# Edits to a nanobody modelled against a bacterial YwbE family protein

## The starting design

The starting design is a 126-residue nanobody (VHH), modelled in complex with a bacterial YwbE family protein. The target sequence may represent one domain of that protein.

Target sequence: MAGEYRNELRPGMRVAIVRKQDQRSGTLTVGTIDRLLTSKPYHSRGIKVRLEDGKVGRVRQIDPGAEG

Starting binder sequence: QVQLQESGGGLVQAGGSLRLSCAASGNTSSIIVMGWYRQAPGKERELVASIWDDGGITYADSVKGRFTISRDNAKNTVYLQMNSLKPEDTAVYYCAALTEELAESDDGGEDEFYYWGQGTQVTVSS

Folding the sequences together gives this model.
Amino acid sequence: MAGEYRNELRPGMRVAIVRKQDQRSGTLTVGTIDRLLTSKPYHSRGIKVRLEDGKVGRVRQIDPGAEG
Amino acid sequence: QVQLQESGGGLVQAGGSLRLSCAASGNTSSIIVMGWYRQAPGKERELVASIWDDGGITYADSVKGRFTISRDNAKNTVYLQMNSLKPEDTAVYYCAALTEELAESDDGGEDEFYYWGQGTQVTVSS
Repeated sequence: MAGEYRNELRPGMRVAIVRKQDQRSGTLTVGTIDRLLTSKPYHSRGIKVRLEDGKVGRVRQIDPGAEG
Repeated sequence: QVQLQESGGGLVQAGGSLRLSCAASGNTSSIIVMGWYRQAPGKERELVASIWDDGGITYADSVKGRFTISRDNAKNTVYLQMNSLKPEDTAVYYCAALTEELAESDDGGEDEFYYWGQGTQVTVSS
């Protein structure tokens, strides 16, 4: 899945995250990565990031809506 | 592993100001963000402001322009300067912190913050 490897992600990339409170519903929040919050190279549930608006969650999609 | 102690709450007239402080102790070198949440009776706890170890700052829309979050040079204490206070700002204000260890965890705590202080009451009279 997109966002499981830390080296796929950089600040400035547009992503969709799942926030902790949204894990049951699967609701996604779209934003621009401001900071990677983990140091490990791999997280099976997605790398935890901070978006530019301060929201935190695990990446599920990279560049949502750009292409199929 | 992190303890948080709030202070500075109290009773103030509408239009007034208060300054909240939150002192962190324990394993503070691993703290990556500290912030303030508030909870009014019968309402859900909501984010007010956060400040990150890299200097990033976030405010809730309801407090932008009136509240300012800051930290001292040691990064063990954060402050919330609350100006132009309104009766709807009445709540218990909680300090919260996220550590590197919690950020790496798959089973982390609630939302964006895991460690909580005991809370300090802010009451704004009309």

Residues are numbered sequentially along each chain, not by an antibody numbering scheme. All structures, and all verdicts on whether an edit helps, harms or preserves binding, come from computation rather than measurement.

The binder sits against a surface rich in arginine and lysine, using its CDR2 and CDR3 loops. In CDR2, W52 rests against target L37, R50 and V56. Binder D53 and D54 form salt bridges with target R35, and D54 also pairs with target R50.

In CDR3, the backbone of A103 hydrogen-bonds to target K48, and that of S105 to target K48 and R58. Binder E104 lies against target T38 and hydrogen-bonds to target S39 and H43, while binder D106 forms a salt bridge with target R58.

Each mutant is made from, and compared with, the working design, meaning the best design up to that point.

## G108Y

If G108Y were made, binding would probably be about the same. Binder G108, in CDR3, only grazes target K20. The tyrosine finds no lasting partner, and the binder settles somewhat differently on the target. An aromatic ring thus appears to be tolerated here without adding useful contact. The edit is not kept.

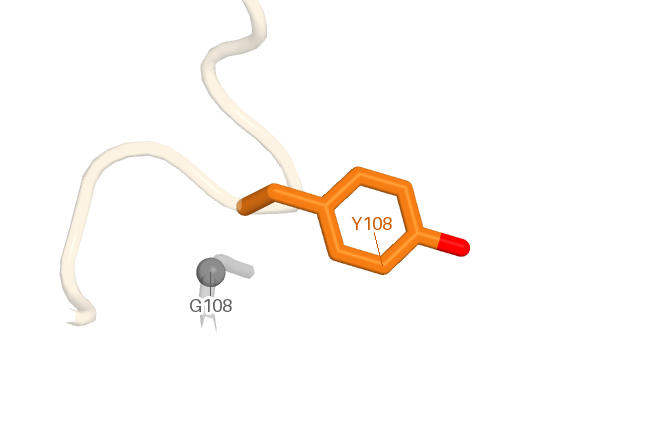
G108Y, with no target residue near enough to draw; close-ups show the old side chain in gray, the new one in orange and target residues in blue. Throughout, dashed lines are the polar contacts of just the one model drawn; the text counts only contacts that most of the models share.

## D53V

One would expect the D53V mutant to bind about as tightly as the working design. Valine cannot maintain the salt bridge from binder D53 to target R35, and makes no consistent contact of its own. Elsewhere, binder Y37 and L47 engage target G54, and binder E44 pairs with target R19. These gains may offset the loss, or the bridge may matter little while binder D54 is available to R35. D53 stays.

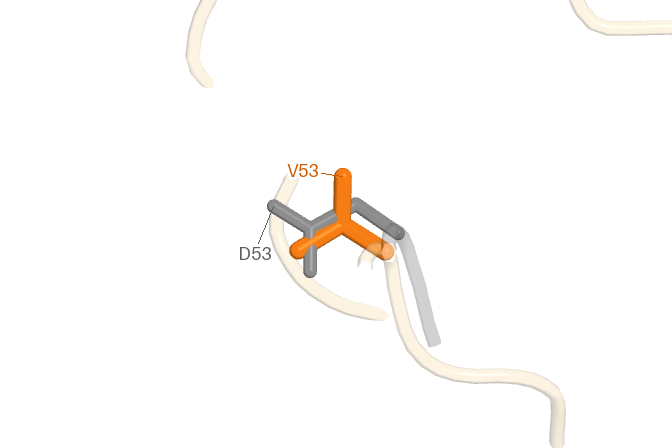
D53V, with the old binder laid onto the new pose and no target residue within drawing range.

## G109S

G109S is expected to leave binding roughly as it is. Binder G109, in CDR3, brushes target K20. The serine mutant cannot be placed reliably on the target, so the verdict is uncertain and there is no way to tell whether the added hydroxyl finds a partner. The working design is unchanged.

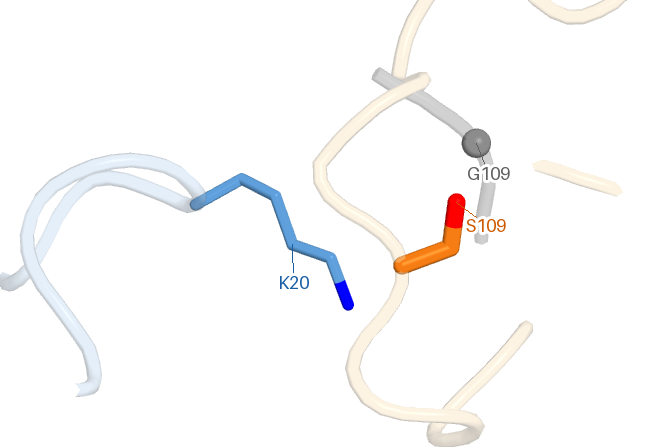
G109S laid onto the earlier design's pose, with target K20.

## T28V + F113D

In terms of predicted binding, T28V + F113D is an improvement over the working design. Binder position 28, in CDR1, has no sustained contact with the target as either threonine or valine. In CDR3, F113 likewise has none, whereas D113 lies against target V56. Binder Y114 also comes to rest on V56, binder E104 moves against target S39, and the framework residue Y37 hydrogen-bonds to the backbone of target G54.

Replacing an unengaged aromatic ring with a small acid plausibly suits this basic surface and may let the end of CDR3 settle closer. Because the edits come together, neither can be given the credit alone. Both enter the working design.

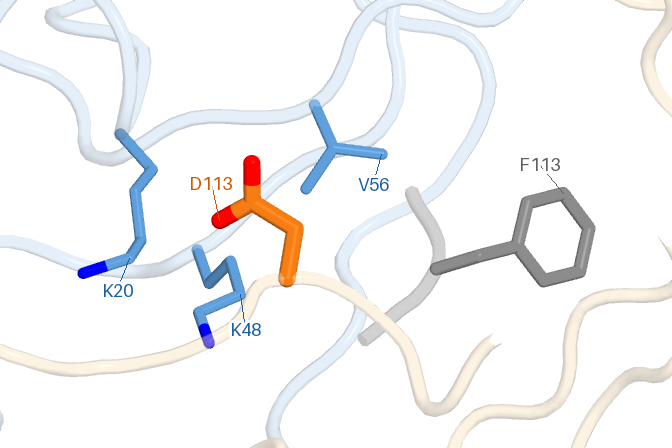
F113D with target K20, K48 and V56, the old binder laid onto the new pose.

## W52T

The W52T mutant is probably a much weaker binder. In the working design, binder W52 lies against target R35, L37 and R50. A broad indole ring is well suited to covering a leucine and the flanks of arginine side chains. Threonine offers little of that surface, which likely explains why the mutant has no well-defined placement on the target. W52 is retained.

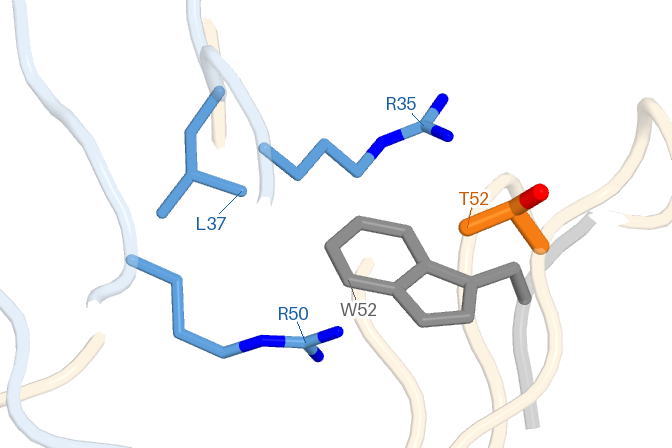
W52T with target R35, L37 and R50.

## D54Y

If D54Y were made, binding would probably be severely compromised. Binder D54 forms a salt bridge with target R35. Tyrosine removes the negative charge and adds bulk to CDR2, and the mutant yields no trustworthy complex. Given that D53V is tolerated, D54 appears to be the more important of the neighbouring aspartates, although charge and size cannot be separated here. The edit is dropped.

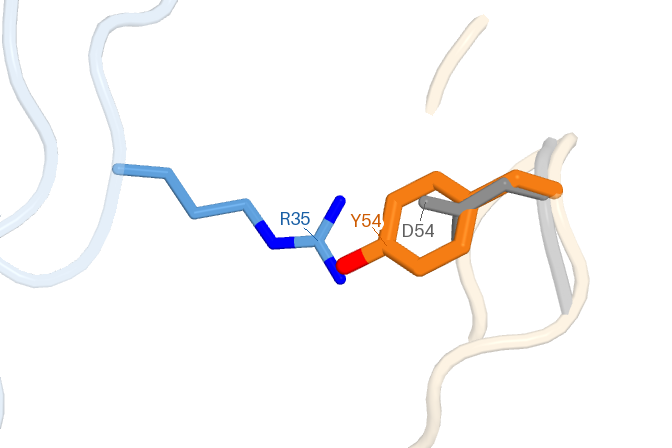
D54Y laid onto the earlier design's pose, with target R35.

## G109P

One would expect the G109P mutant to bind more tightly than the working design. Binder G109 lightly touches target K20 and Q23, and the proline has no persistent contact at all. The gains lie elsewhere in CDR3: the backbones of A103 and S105 hydrogen-bond to target K48, and that of E112 to target K20. Binder E104 no longer lies against target S39.

Proline restricts the backbone far more than glycine or serine, so it may hold the loop in a shape that presents its carbonyl groups to the target's lysines. G109P is carried forward.

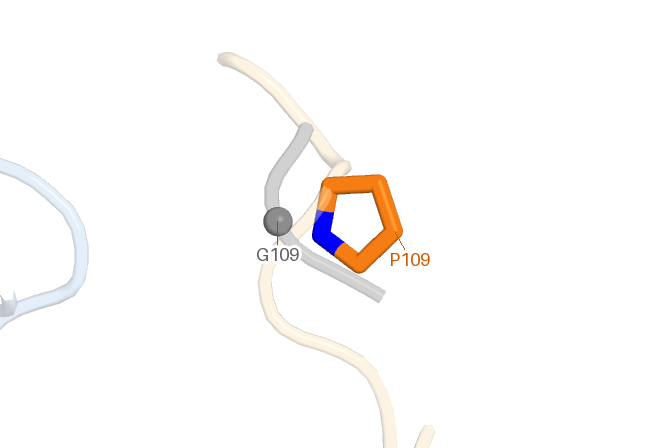
G109P, with the old binder laid onto the new pose and no target residue close enough to draw.

## W52T on the G109P background

With P109 in place, W52T is expected to weaken binding greatly. Binder W52 still covers target R35, L37 and R50 in the working design, and the threonine mutant again lacks a reliable binding geometry. The improved CDR3 apparently cannot make up for the loss of the ring. The working design keeps W52.

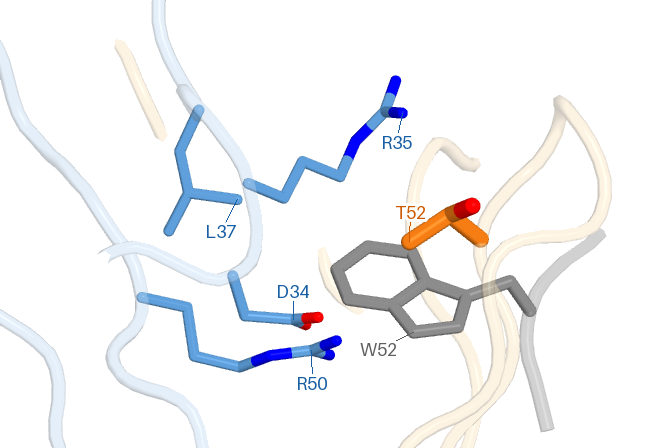
W52T with target D34, R35, L37 and R50.

## S50Y

In terms of predicted binding, S50Y is a large step backward. Binder S50, in CDR2, hydrogen-bonds to target R50, the arginine on which binder W52 also rests. Tyrosine has a hydroxyl too, but carries it much farther from the backbone on a bulky ring. It probably crowds this spot, though the mutant's placement is too uncertain to show a clash directly. S50 stays.

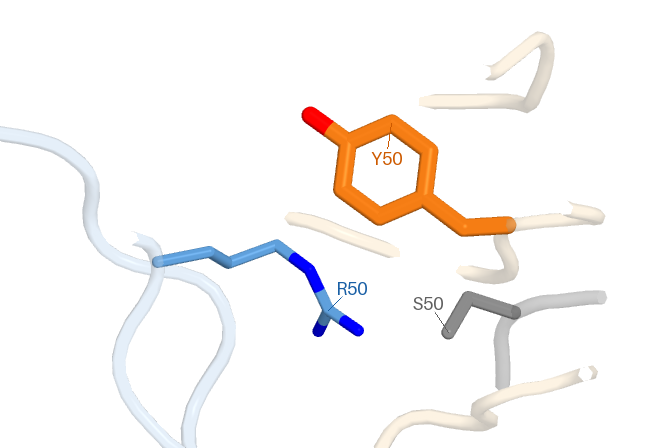
S50Y with target R50.

## D54Y on the G109P background

On this background, D54Y probably gives a far weaker binder. The edit again removes the salt bridge between binder D54 and target R35, and no dependable complex emerges. The agreement between backgrounds supports the inference that a compact acid suits this position better than a neutral ring. The edit is not adopted.

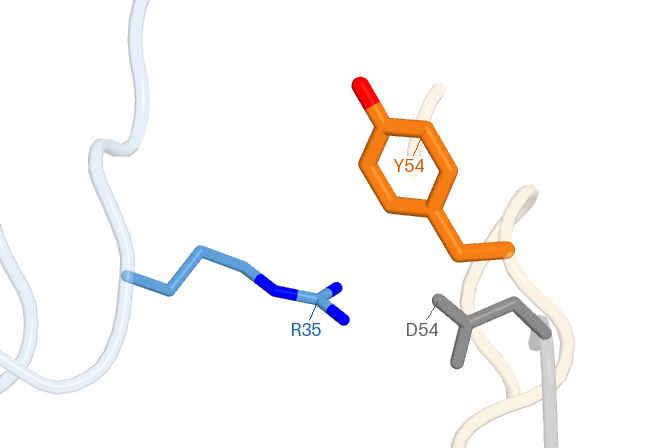
D54Y with target R35.

## Y114L

If Y114L were made, binding would probably suffer badly. Binder Y114, near the end of CDR3, hydrogen-bonds to the backbone of target G54 and leans on target V56. Leucine is hydrophobic but shorter, and its side chain cannot hydrogen-bond. The mutant cannot be positioned with confidence, suggesting that the site needs the tyrosine's reach, its hydroxyl or both. Y114 is retained.

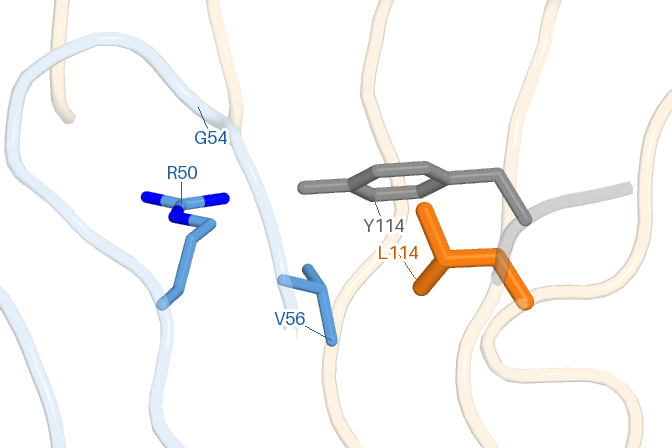
Y114L with target R50, G54 and V56.

## D106Y

One would expect the D106Y mutant to bind more weakly than the working design. At this stage, binder D106 hydrogen-bonds through its backbone to target R45. The tyrosine only skims target S44, R45 and R58, and the backbone hydrogen bonds from binder A103 and S105 to target K48 disappear. The larger, uncharged residue seems to disturb the adjoining stretch of CDR3 while gaining little itself. D106 stays.

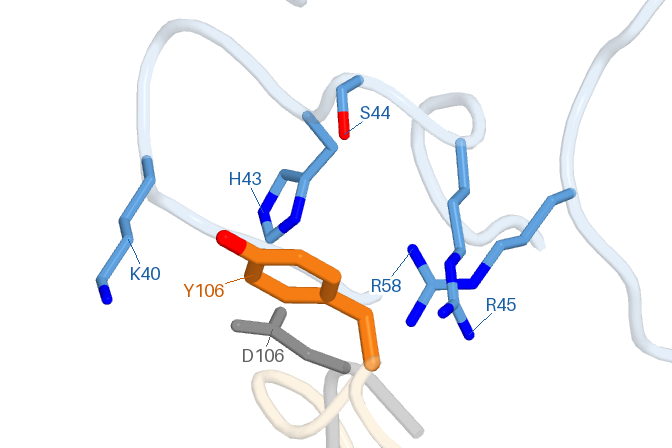
D106Y with target K40, H43, S44, R45 and R58.

## W52G

W52G is expected to weaken binding sharply. Where the tryptophan covers target R35, L37 and R50, glycine keeps only a glancing contact with R35. Binder V33, T58 and E104 pick up contacts with target R35, D34 and K40, respectively. However, binder L47 leaves target D53, and the hydrogen bonds from binder S105 to target K48 and from binder Y114 to target G54 are lost.

Together with W52T, this suggests that the large ring both fills its own site and helps seat distant parts of the interface. The edit is discarded.

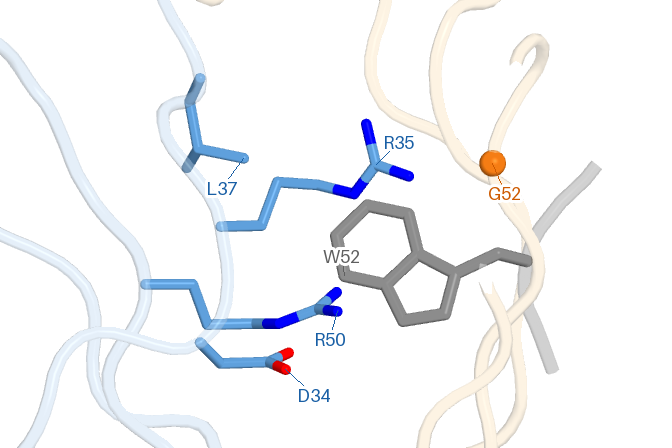
W52G with target D34, R35, L37 and R50.

## S105E + E110Y

In terms of predicted binding, S105E + E110Y falls far behind the working design. The backbone of binder S105 hydrogen-bonds to target K48 and R58, but glutamate keeps only the link to R58. Binder E110 has no stable partner, and its replacement makes only light contact with target K20 and Q23.

The binder also moves on the target. Its D111 gains a backbone hydrogen bond to target K20, while its framework residues Y37, E44 and L47 lose hold of target G54, R19 and D53, respectively. Either edit could be responsible, but a new acid near basic residues evidently does not guarantee a gain. Neither is kept.

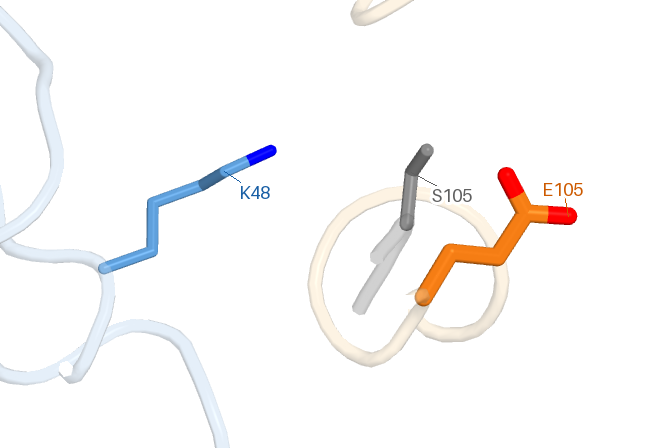
S105E with target K48.

## M34I + L98I

The M34I + L98I mutant is probably a better binder. Binder position 34, in CDR1, has no regular target contact before or after the edit. Position 98, in CDR3, rests against target L37 as either leucine or isoleucine. Elsewhere, binder W52 now touches and hydrogen-bonds to target D34, and binder T58 meets target E52, while the backbone hydrogen bond from binder E112 to target K20 is lost.

The contacts at the edited positions do not explain the gain. The β-branched isoleucines may subtly alter how the loops are supported, but their effects cannot be separated. Both join the working design.

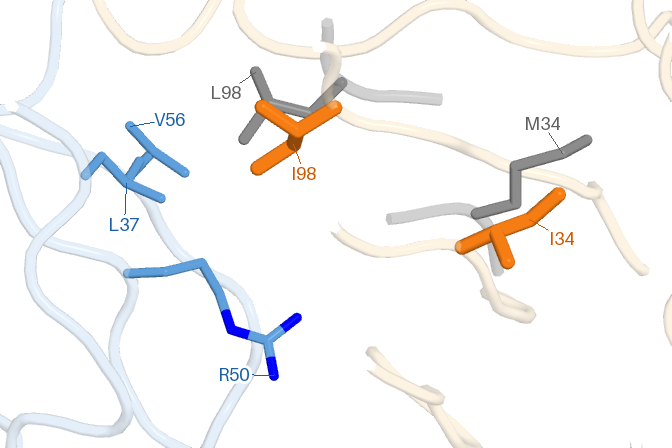
L98I and M34I with target L37, R50 and V56.

## G108N

If G108N were made, binding would probably be improved. Asparagine, like the glycine it replaces, only grazes target K20. Nearby, however, binder E112 regains its backbone hydrogen bond to K20, and binder D113 comes to lie against the same lysine. The salt bridges from binder E44 to target R19 and from binder D107 to target K48 are lost, as is the contact of binder T58 with target E52.

Asparagine adopts glycine-like turn conformations more readily than most residues, and may steady the loop in a way that tyrosine, on the starting background, does not. G108N is carried forward.

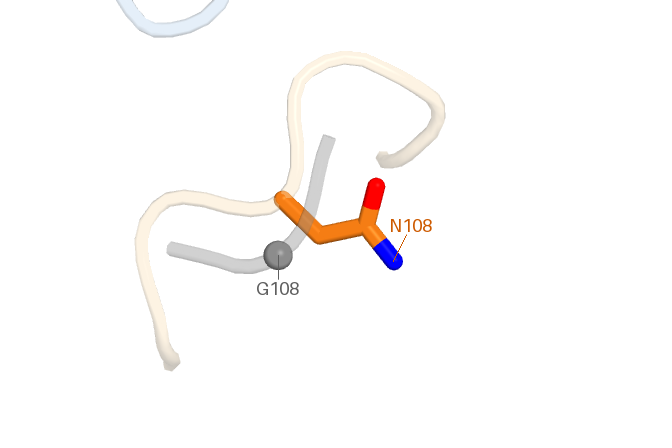
G108N, with no target residue near enough to be drawn.

## P109D

One would expect the P109D mutant to bind less tightly than the working design. Binder P109 now brushes target K20 and Q21. The aspartate merely brushes K20, forming no salt bridge despite its charge. Binder E112 and D113 lose their contacts with K20, although binder E44 recovers its bridge to target R19. Considered with the glycine and serine results, this suggests that position 109 contributes through loop shape more than direct contact. P109 stays.

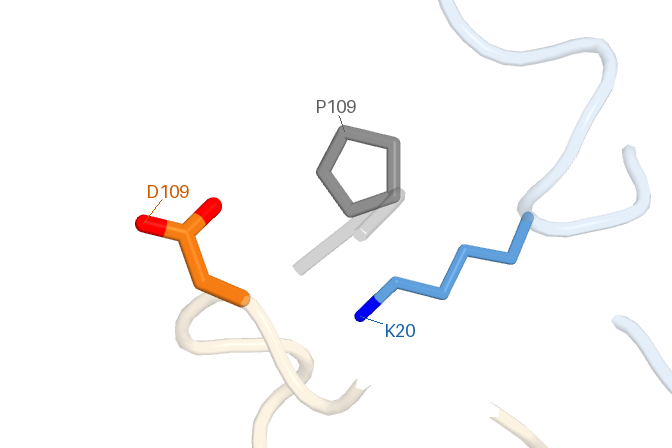
P109D with target K20, the old binder laid onto the new pose.

## The final design

The best design overall carries T28V + M34I + L98I + G108N + G109P + F113D. It is predicted to bind far better than the starting design, and its interface is modelled with confidence.

Final binder sequence: QVQLQESGGGLVQAGGSLRLSCAASGNVSSIIVIGWYRQAPGKERELVASIWDDGGITYADSVKGRFTISRDNAKNTVYLQMNSLKPEDTAVYYCAAITEELAESDDNPEDEDYYWGQGTQVTVSS

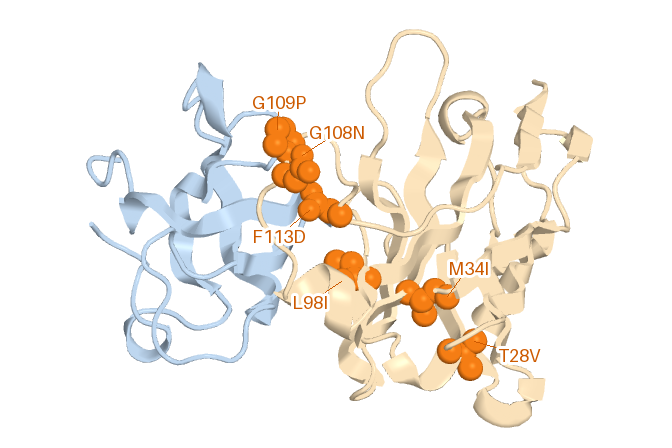
The whole final complex, with the target in pale blue, the binder in pale orange and side chains that differ from the start as orange spheres.

## What this target wants from a binder

The predictions favor a large aromatic residue at binder position 52, where tryptophan covers target R35, L37 and R50 and hydrogen-bonds to target D34. Beside it, they favor a small hydroxyl residue at 50 for target R50 and an aspartate at 54 for target R35. Binder D53 appears less important. Tyrosine is favored at 114, meeting target G54 and V56. In the final model, binder Y37 and L47 also meet target G54, and binder I98 and A103 give target L37 aliphatic partners.

Along CDR3, the predictions favor a loop shaped to offer backbone and polar groups to the target's basic side chains. Binder L102, A103 and S105 hydrogen-bond to target K48, binder S105, D106 and E112 to target K20, and binder E104 to target S39. Binder D107 and D113 form salt bridges with target R58 and K20, respectively. Asparagine at 108 and proline at 109 probably support this arrangement while hardly contacting the target.

The predictions disfavor small residues at binder position 52, tyrosine at 50, 54 or 106, leucine at 114, aspartate in place of P109, and the combination S105E + E110Y. Although the target surface is basic, negative charge seems to help only where the loop can place it well.